Reshaping a nanobody against a Uma2 family endonuclease

The starting design is a nanobody modelled against a Uma2 family endonuclease from Carboxydocella, sitting mostly on the target's loops. Every structure and outcome here is a computer prediction, not a laboratory measurement.

Target: MDQQQEKLYTVQDYLDLDEGARVELIGGRFYAMVPAPSRQHQKIIGKLFLNLGNYLTKKGGPCEVYLSPFDVYLSEYDVVQPDLTVICDPAKLSKRGCEGAPDLIIEVVSPSNAAMDYVKKLHLYHQFKVKEYWIVNPQSRKLTRYLLNEDYQYGEPEVYTGGTITFSLFPDLAINLEELFDE

Starting nanobody: QVQLQESGGGLVQAGGSLRLSCAASGTIFRYSFRGWYRQAPGKERELVAGIFLLGRTKYADSVKGRFTISRDNAKNTVYLQMNSLKPEDTAVYYCAVPPAGVSIYEVDGAYWGQGTQVTVSS

Here is the predicted structure of the unmutated complex.
Amino acid sequence: MDQQQEKLYTVQDYLDLDEGARVELIGGRFYAMVPAPSRQHQKIIGKLFLNLGNYLTKKGGPCEVYLSPFDVYLSEYDVVQPDLTVICDPAKLSKRGCEGAPDLIIEVVSPSNAAMDYVKKLHLYHQFKVKEYWIVNPQSRKLTRYLLNEDYQYGEPEVYTGGTITFSLFPDLAINLEELFDE
Amino acid sequence: QVQLQESGGGLVQAGGSLRLSCAASGTIFRYSFRGWYRQAPGKERELVAGIFLLGRTKYADSVKGRFTISRDNAKNTVYLQMNSLKPEDTAVYYCAVPPAGVSIYEVDGAYWGQGTQVTVSS
């Protein structure tokens, strides 16, 4: 196959952008972020953050949870801002965000951007060995979860349409899907 | 897969200097962290120095002020400049890229080089 002479953008190009640019860098290419999330999107993220934040405060330990916008630098060619990020290795945290793969990433799917989460970001997070990746779809009321196995590969996803789910990272923390999706 | 190749070890008198090199090839070079580790006989491997994607560095307390990590992205190579060497620095030095999802202090599943011996005589 013919080699494309397409220029790849780097982390330095990302850092040189004007303030107010809302983009992610994936595979050396810029992708625009949705300008404003829906009310339901924000409500789901807020519930997840409150549950994780309260749990982590009570439990103590090194894990911290962050909301978008929050830079996660995965490689020279990959910078993302996941909806919700948990990092348990303090060495990865810097003034700019997270340098390296978080332990947990949760993305809440928008109707116009589902291929980003189910295809591009799935591939990216598998490549960089994010331990736990959740794709939350408010329209279908479905949660899809990928977990890194002993061979550092994602296996078959777990798919939930209701009931109670525990975090693999925090086995004593549970969420109820009906409550999560409640209008 | 990544392949890592260390060079620059050897025998040196206390107070001397050595520069170690770690050349990387494969699809995971330029990941967020690359580190130098060492293992003395009968001891566990320990992190000596590391460098993050944006240039931030981390050093073991025992080597701060004496060792400097740097990199050359064009050559996909990481260097460890070791000055004011002490007999206690004697060890096999390894270059590694730990899996992205684990602590830089956890060594399971890391891509390792074969190591280079550094011996510091008194």

Numbering runs sequentially along each chain, with no antibody scheme. In CDR1, Arg30 forms a salt bridge with target Glu76. In CDR2, Phe52, Leu53 and Leu54 cover target Tyr73, Ser75, Glu76, Ala91 and Glu99, while Arg56 pairs with that last glutamate. CDR3 makes backbone hydrogen bonds to target Asp89, Lys92 and Lys131. Each trial alters the incumbent, the leading nanobody at that point.

What does Leu53→Arg do in CDR2? Result: it underperforms in silico. The leucine lies against target Ser75 and Glu76, whereas the arginine variant cannot be placed reliably. Although acidic residues are nearby, the spot may suit a compact hydrophobic group better than a long, charged one.

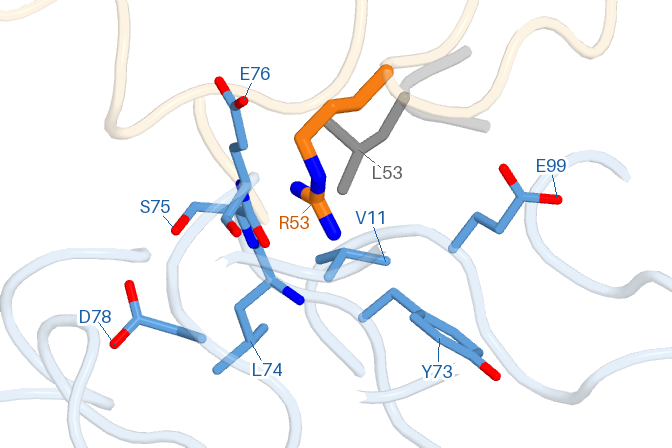
Leu53→Arg overlaid near target Tyr73, Ser75 and Glu76, with the old side chain gray, the new one orange and target residues blue. Each close-up shows one of several predicted models, with close polar atoms joined by dashes; the description keeps to bonds found in a majority of the models.

What about Phe29→Ser, Arg30→Leu, Pro99→Asp and Gly109→Lys together? Result: the set outperforms by a wide margin in silico and becomes the incumbent. Where Phe29 had no stable contact, Ser29 nestles against target Glu76 and Tyr77, bonding backbone to backbone with the glutamate. Leu30 trades the salt bridge for hydrophobic contact with target Phe128. In CDR3, Asp99 only grazes target Lys129, and Lys109 meets target Tyr152, which Pro99 used to touch. No single change can take the credit.

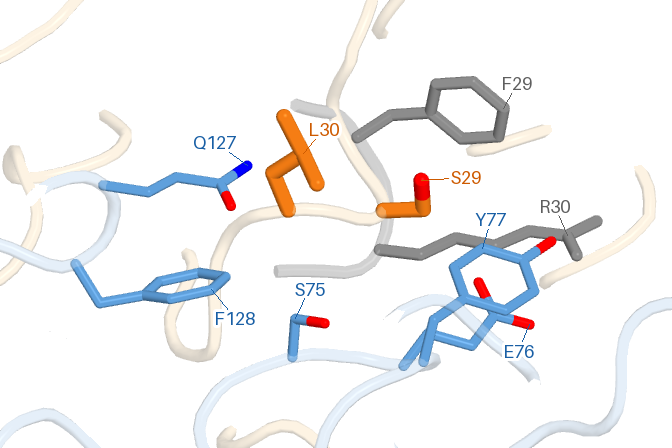
Arg30→Leu and Phe29→Ser overlaid near target Glu76, Tyr77 and Phe128.

How does Val102→Ile fare in CDR3? Result: it underperforms in silico. The valine has no lasting contact, and the slightly larger isoleucine merely brushes target Asp89 and Lys92. Some contacts appear elsewhere, but the binder's Ser29 loses its hold on target Glu76 and Tyr77, a plausible cost.

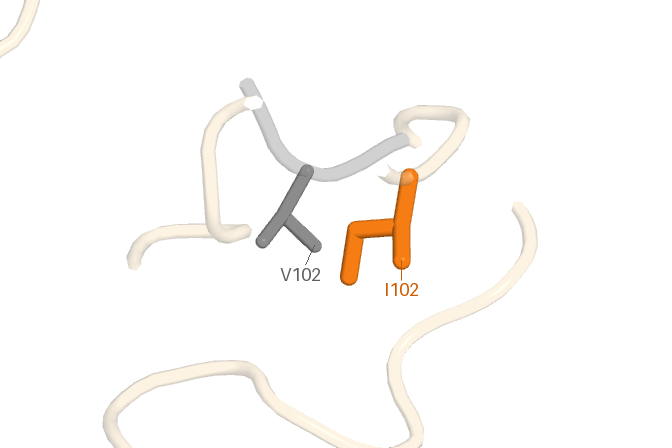
Val102→Ile, with no target residue close enough to draw.

What happens with Ser32→Asn, Leu53→Ile, Arg56→Asp and Gly101→Arg? Result: the combination badly underperforms in silico. No dependable binding geometry emerges. Arg56 had a salt bridge with target Glu99 and a hydrogen bond to the backbone of target Ala91, so an aspartate there could bring repulsion in place of attraction. Any of the other changes may also contribute.

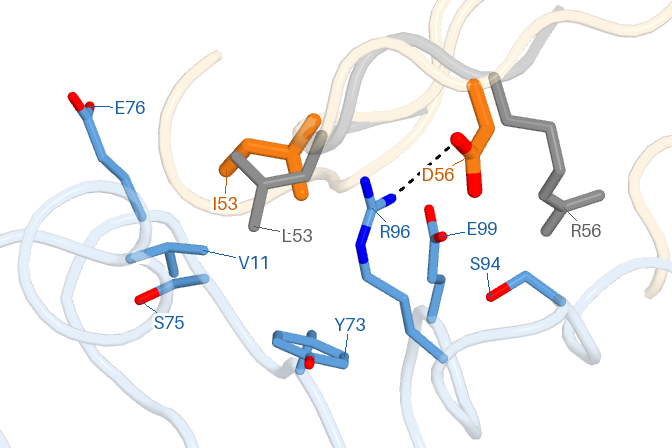
Arg56→Asp and Leu53→Ile near target Ser75, Glu76, Ser94 and Glu99.

And Asp108→Phe in CDR3? Result: the variant underperforms in silico. The aspartate skims target Tyr152, while the phenylalanine settles against it. Aromatic rings often pair well, so the contacts do not explain this outcome.

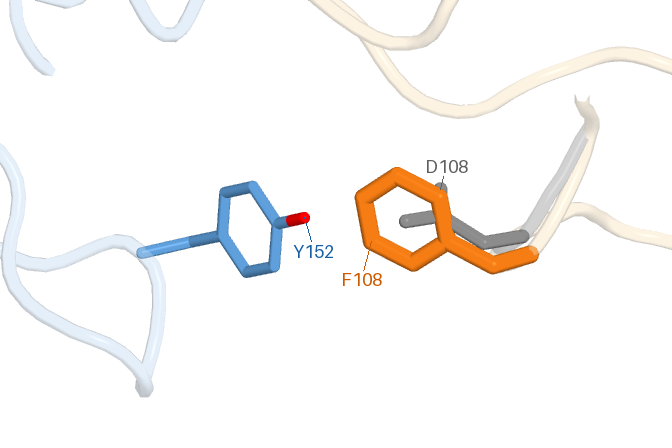
Asp108→Phe beside target Tyr152.

What comes of Leu30→Tyr, Phe52→Arg, Gly101→Arg and Lys109→Val? Result: in silico, they underperform severely. The complex has no trustworthy arrangement to inspect. Leu30, Phe52 and Lys109 had rested on target Phe128, Glu99 and Tyr152 respectively, so much of the interface is altered at once and the cause cannot be singled out.

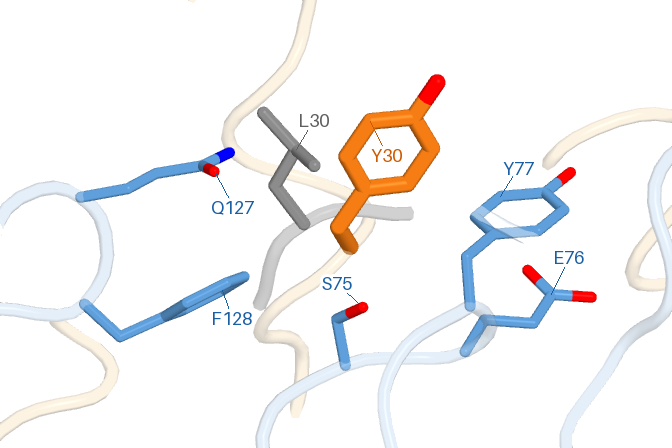
Leu30→Tyr near target Glu76, Tyr77 and Phe128.

How does Leu53→Val compare? Result: it underperforms by a large margin in silico. Valine still touches target Glu76 but no longer Ser75, and the binder's Ser29 also sits less closely against that glutamate. With the arginine trial, this suggests that leucine's particular reach and shape matter, beyond being hydrophobic.

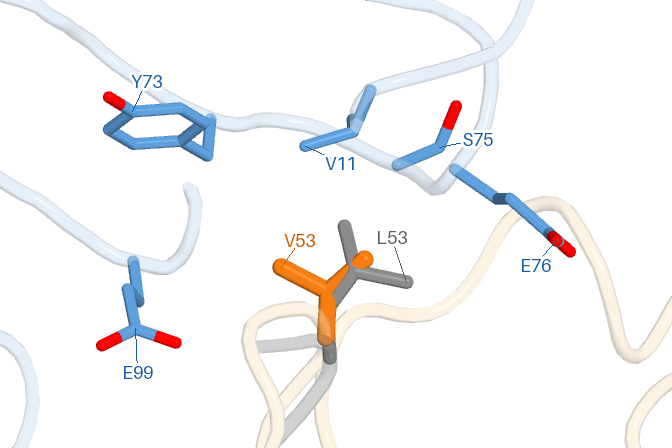
Leu53→Val near target Tyr73, Ser75 and Glu76.

What does Leu30→Tyr do alone? Result: this design underperforms in silico. Tyr30 leaves target Phe128 for target Tyr77 and a backbone bond with Glu76, while the binder's Ser29 loses those same partners. CDR1 seems to shift along the surface, apparently to a poorer fit in this background.

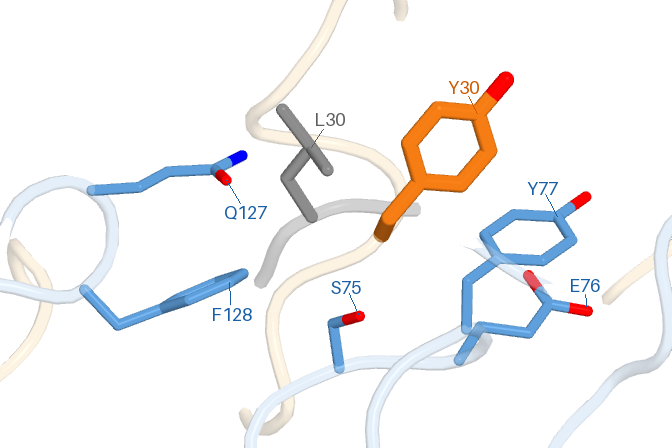
Leu30→Tyr among target Glu76, Tyr77, Gln127 and Phe128.

What about Ser32→Tyr in CDR1? Result: it strongly outperforms in silico and is the new incumbent. Serine makes only glancing contact, but the tyrosine lies against target Lys92, Glu99 and Gly100. The binder's Ala100 gains hydrogen bonds to target Lys92 and Ala101, and its Asp99 forms a salt bridge with target Lys129. The large ring probably fills space that serine left open, helping CDR3 to seat.

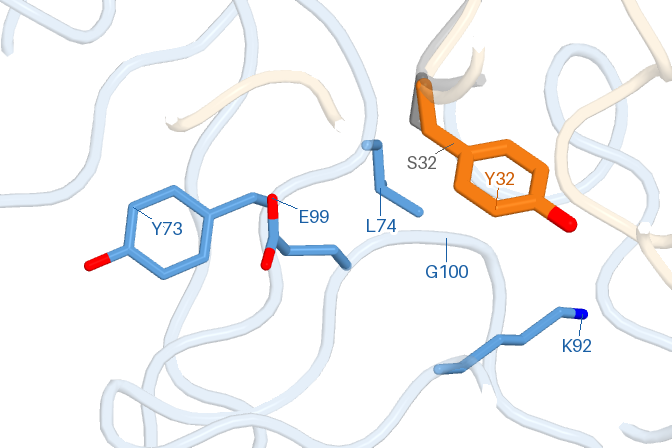
Ser32→Tyr near target Lys92, Glu99 and Gly100.

How do Tyr32→Ser, Phe52→Ile and Ala100→Phe fare? Result: the trio underperforms heavily in silico. Its placement on the target is uncertain. It removes the tyrosine just gained and the ring that covered target Ala91 and Glu99, and adds bulk where alanine sat snugly against target Ala101 and Phe128. Each is a plausible liability.

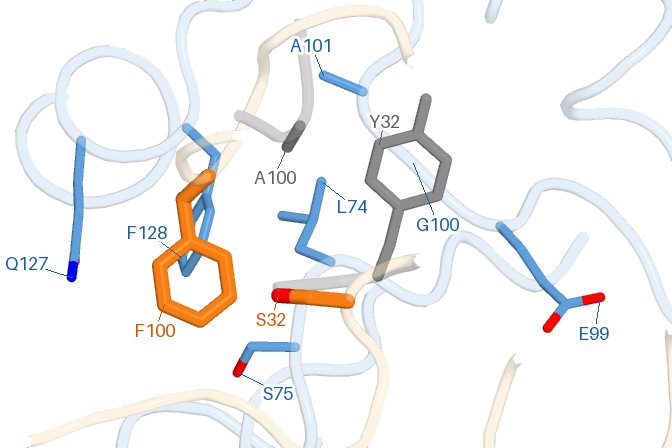
Ala100→Phe and Tyr32→Ser overlaid near target Glu99, Gly100, Ala101 and Phe128.

What follows from Leu30→Arg, Val102→Ile and Glu106→Asp? Result: the variant roughly matches the incumbent in silico and is not kept. Arg30 gives up target Phe128 and lies near the similarly positive target Lys129. Ile102 now reaches target Lys129 and Tyr152, while neither acid at binder position 106 engages the target. Gains and losses may cancel.

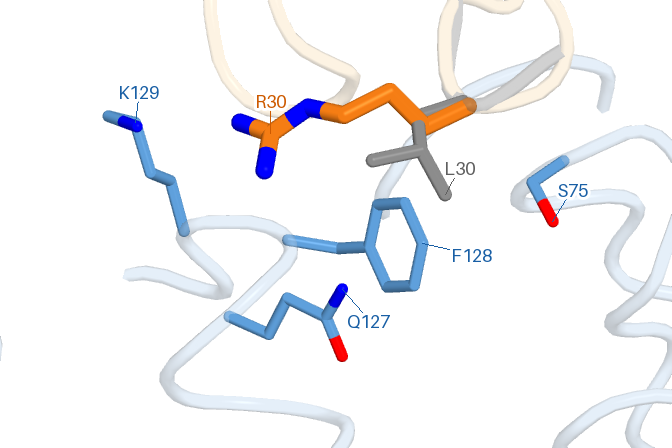
Leu30→Arg near target Gln127, Phe128 and Lys129.

What about Tyr32→His, Leu53→Gln and Ala100→Phe? Result: together they greatly underperform in silico. The smaller His32 keeps target Glu99 and Gly100 but misses Lys92. Gln53 swaps a hydrogen bond with target Glu99 for one to the Glu76 backbone. Phe100 touches target Phe128 and Lys129 but lacks alanine's backbone bonds, perhaps because its bulk holds the loop away. Blame cannot be divided among them.

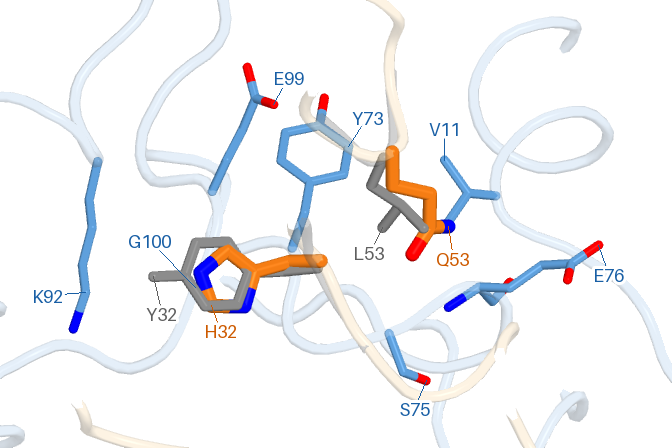
Leu53→Gln and Tyr32→His near target Glu76, Lys92, Glu99 and Gly100.

What is the effect of Tyr31→Phe in CDR1? Result: it performs about level in silico, and Tyr31 stays. Neither ring touches the target consistently in this design, so the hydroxyl seems to matter little.

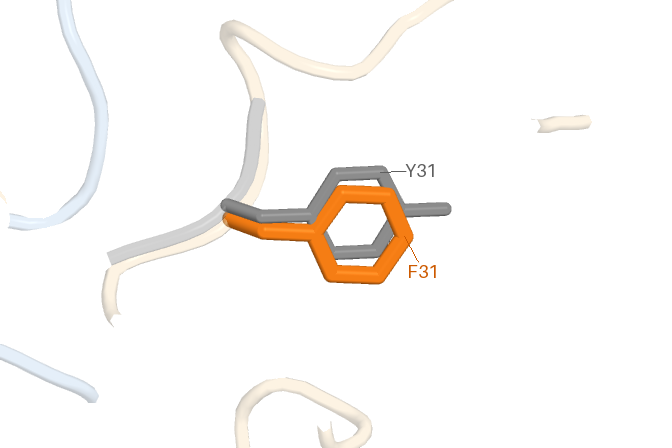
Tyr31→Phe, with no target residue within drawing range.

How do Leu30→Arg, Pro98→Val and Val102→Ile work together? Result: they outperform in silico, and all join the incumbent. Arg30 leaves target Phe128 and, though close to target Lys129, hydrogen-bonds to the backbone of target Gln127. Ile102 again lies against target Lys129 and Tyr152. Binder position 98 makes no stable contact either way, but replacing a rigid proline may let CDR3 adjust. That remains a guess, since the similar earlier trial also carried Glu106→Asp.

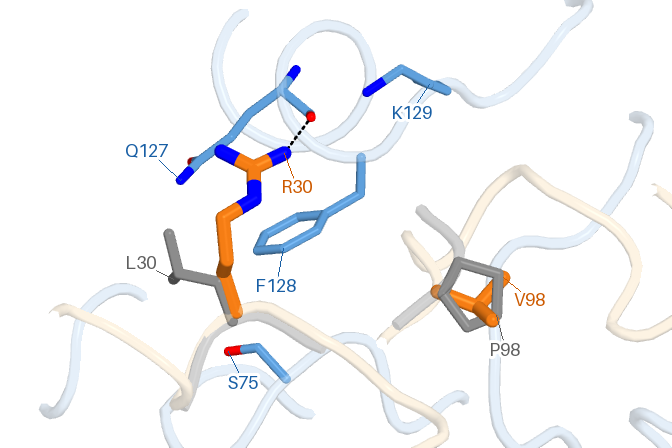
Leu30→Arg and Pro98→Val, with target Gln127, Phe128 and Lys129.

What happens with Arg30→Ser, Phe52→Gly and Ile102→Gly? Result: the design underperforms sharply in silico. Ser30 touches target Phe128 but drops the bond to Gln127, Gly52 hardly reaches target Glu99, and Gly102 exchanges target Lys129 and Tyr152 for a backbone bond to Lys92. The binder's Ser29 also lets go of target Glu76. The smaller residues probably leave too much surface uncovered.

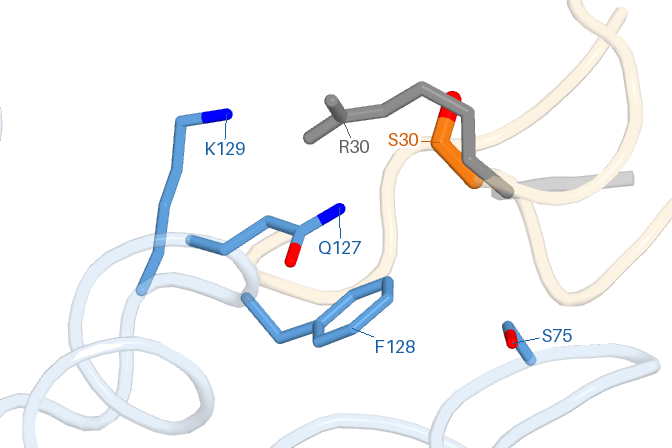
Arg30→Ser near target Gln127, Phe128 and Lys129.

And Arg30→Tyr? Result: it is about even in silico, so arginine remains. Tyrosine loses the bond to target Gln127, but rests on target Phe128 and removes the positive charge near target Lys129, seemingly a fair trade. Unlike in the earlier Leu30→Tyr trial, the binder's Ser29 keeps its contacts, which may explain the difference.

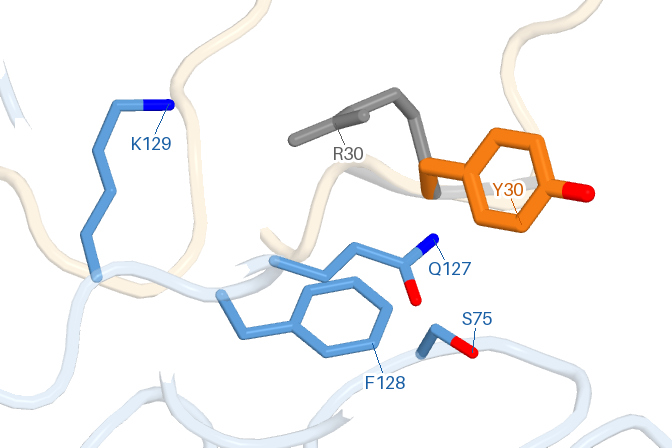
Arg30→Tyr near target Gln127, Phe128 and Lys129.

What does Gly101→Arg do by itself in CDR3? Result: it underperforms markedly in silico. Glycine bonds backbone to backbone with target Phe128, whereas arginine loses that bond and lies against the positive target Lys129. The binder's Arg30 also loses target Gln127. The loop likely needs glycine's small size, consistent with both earlier sets containing this change.

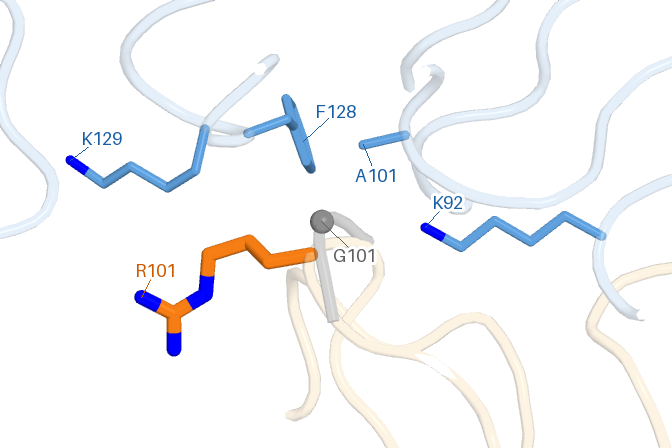
Gly101→Arg near target Lys92, Ala101, Phe128 and Lys129.

The best design overall is the one from the Leu30→Arg, Pro98→Val and Val102→Ile trial. It far outperforms the start in silico, with a confidently predicted interface. It carries Phe29→Ser, Ser32→Tyr, Pro98→Val, Pro99→Asp, Val102→Ile and Gly109→Lys, with the original Arg30 restored.

Final nanobody: QVQLQESGGGLVQAGGSLRLSCAASGTISRYYFRGWYRQAPGKERELVAGIFLLGRTKYADSVKGRFTISRDNAKNTVYLQMNSLKPEDTAVYYCAVVDAGISIYEVDKAYWGQGTQVTVSS

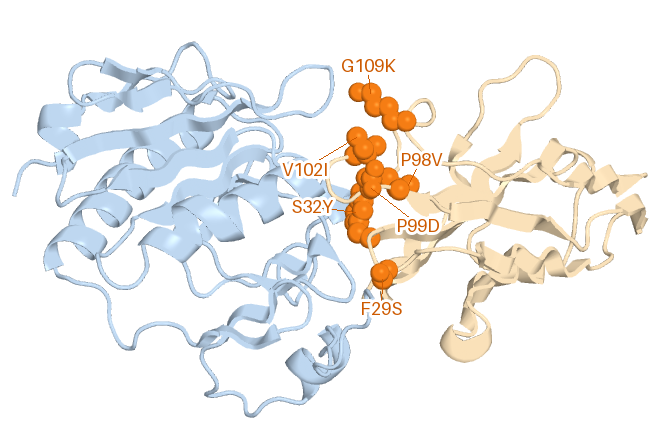
The final complex, with the target pale blue, the binder pale orange and side chains that differ from the start as orange spheres.

For this target, the predictions favor a large aromatic at binder position 32, against target Lys92, Glu99 and Gly100, and leucine at 53, over target Ser75 and Glu76. These have the clearest support from single changes, along with glycine at 101, whose backbone meets target Phe128. The favored designs also keep hydrophobic Phe52 and Leu54, with Arg56 and Asp99 paired to target Glu99 and Lys129 respectively. Small Ser29 and Ala100 make close backbone bonds, and Ile102 covers target Lys129 and Tyr152, though it fared poorly alone in an earlier background. Binder positions 30 and 31 allow some latitude.

The predictions disfavor shortening or charging Leu53, putting arginine at 101 or phenylalanine at 108, and changes that pull Ser29 away from target Glu76. On the weaker evidence of combined trials, they also argue against removing the ring at 52, reversing the charge at 56 and adding bulk at 100.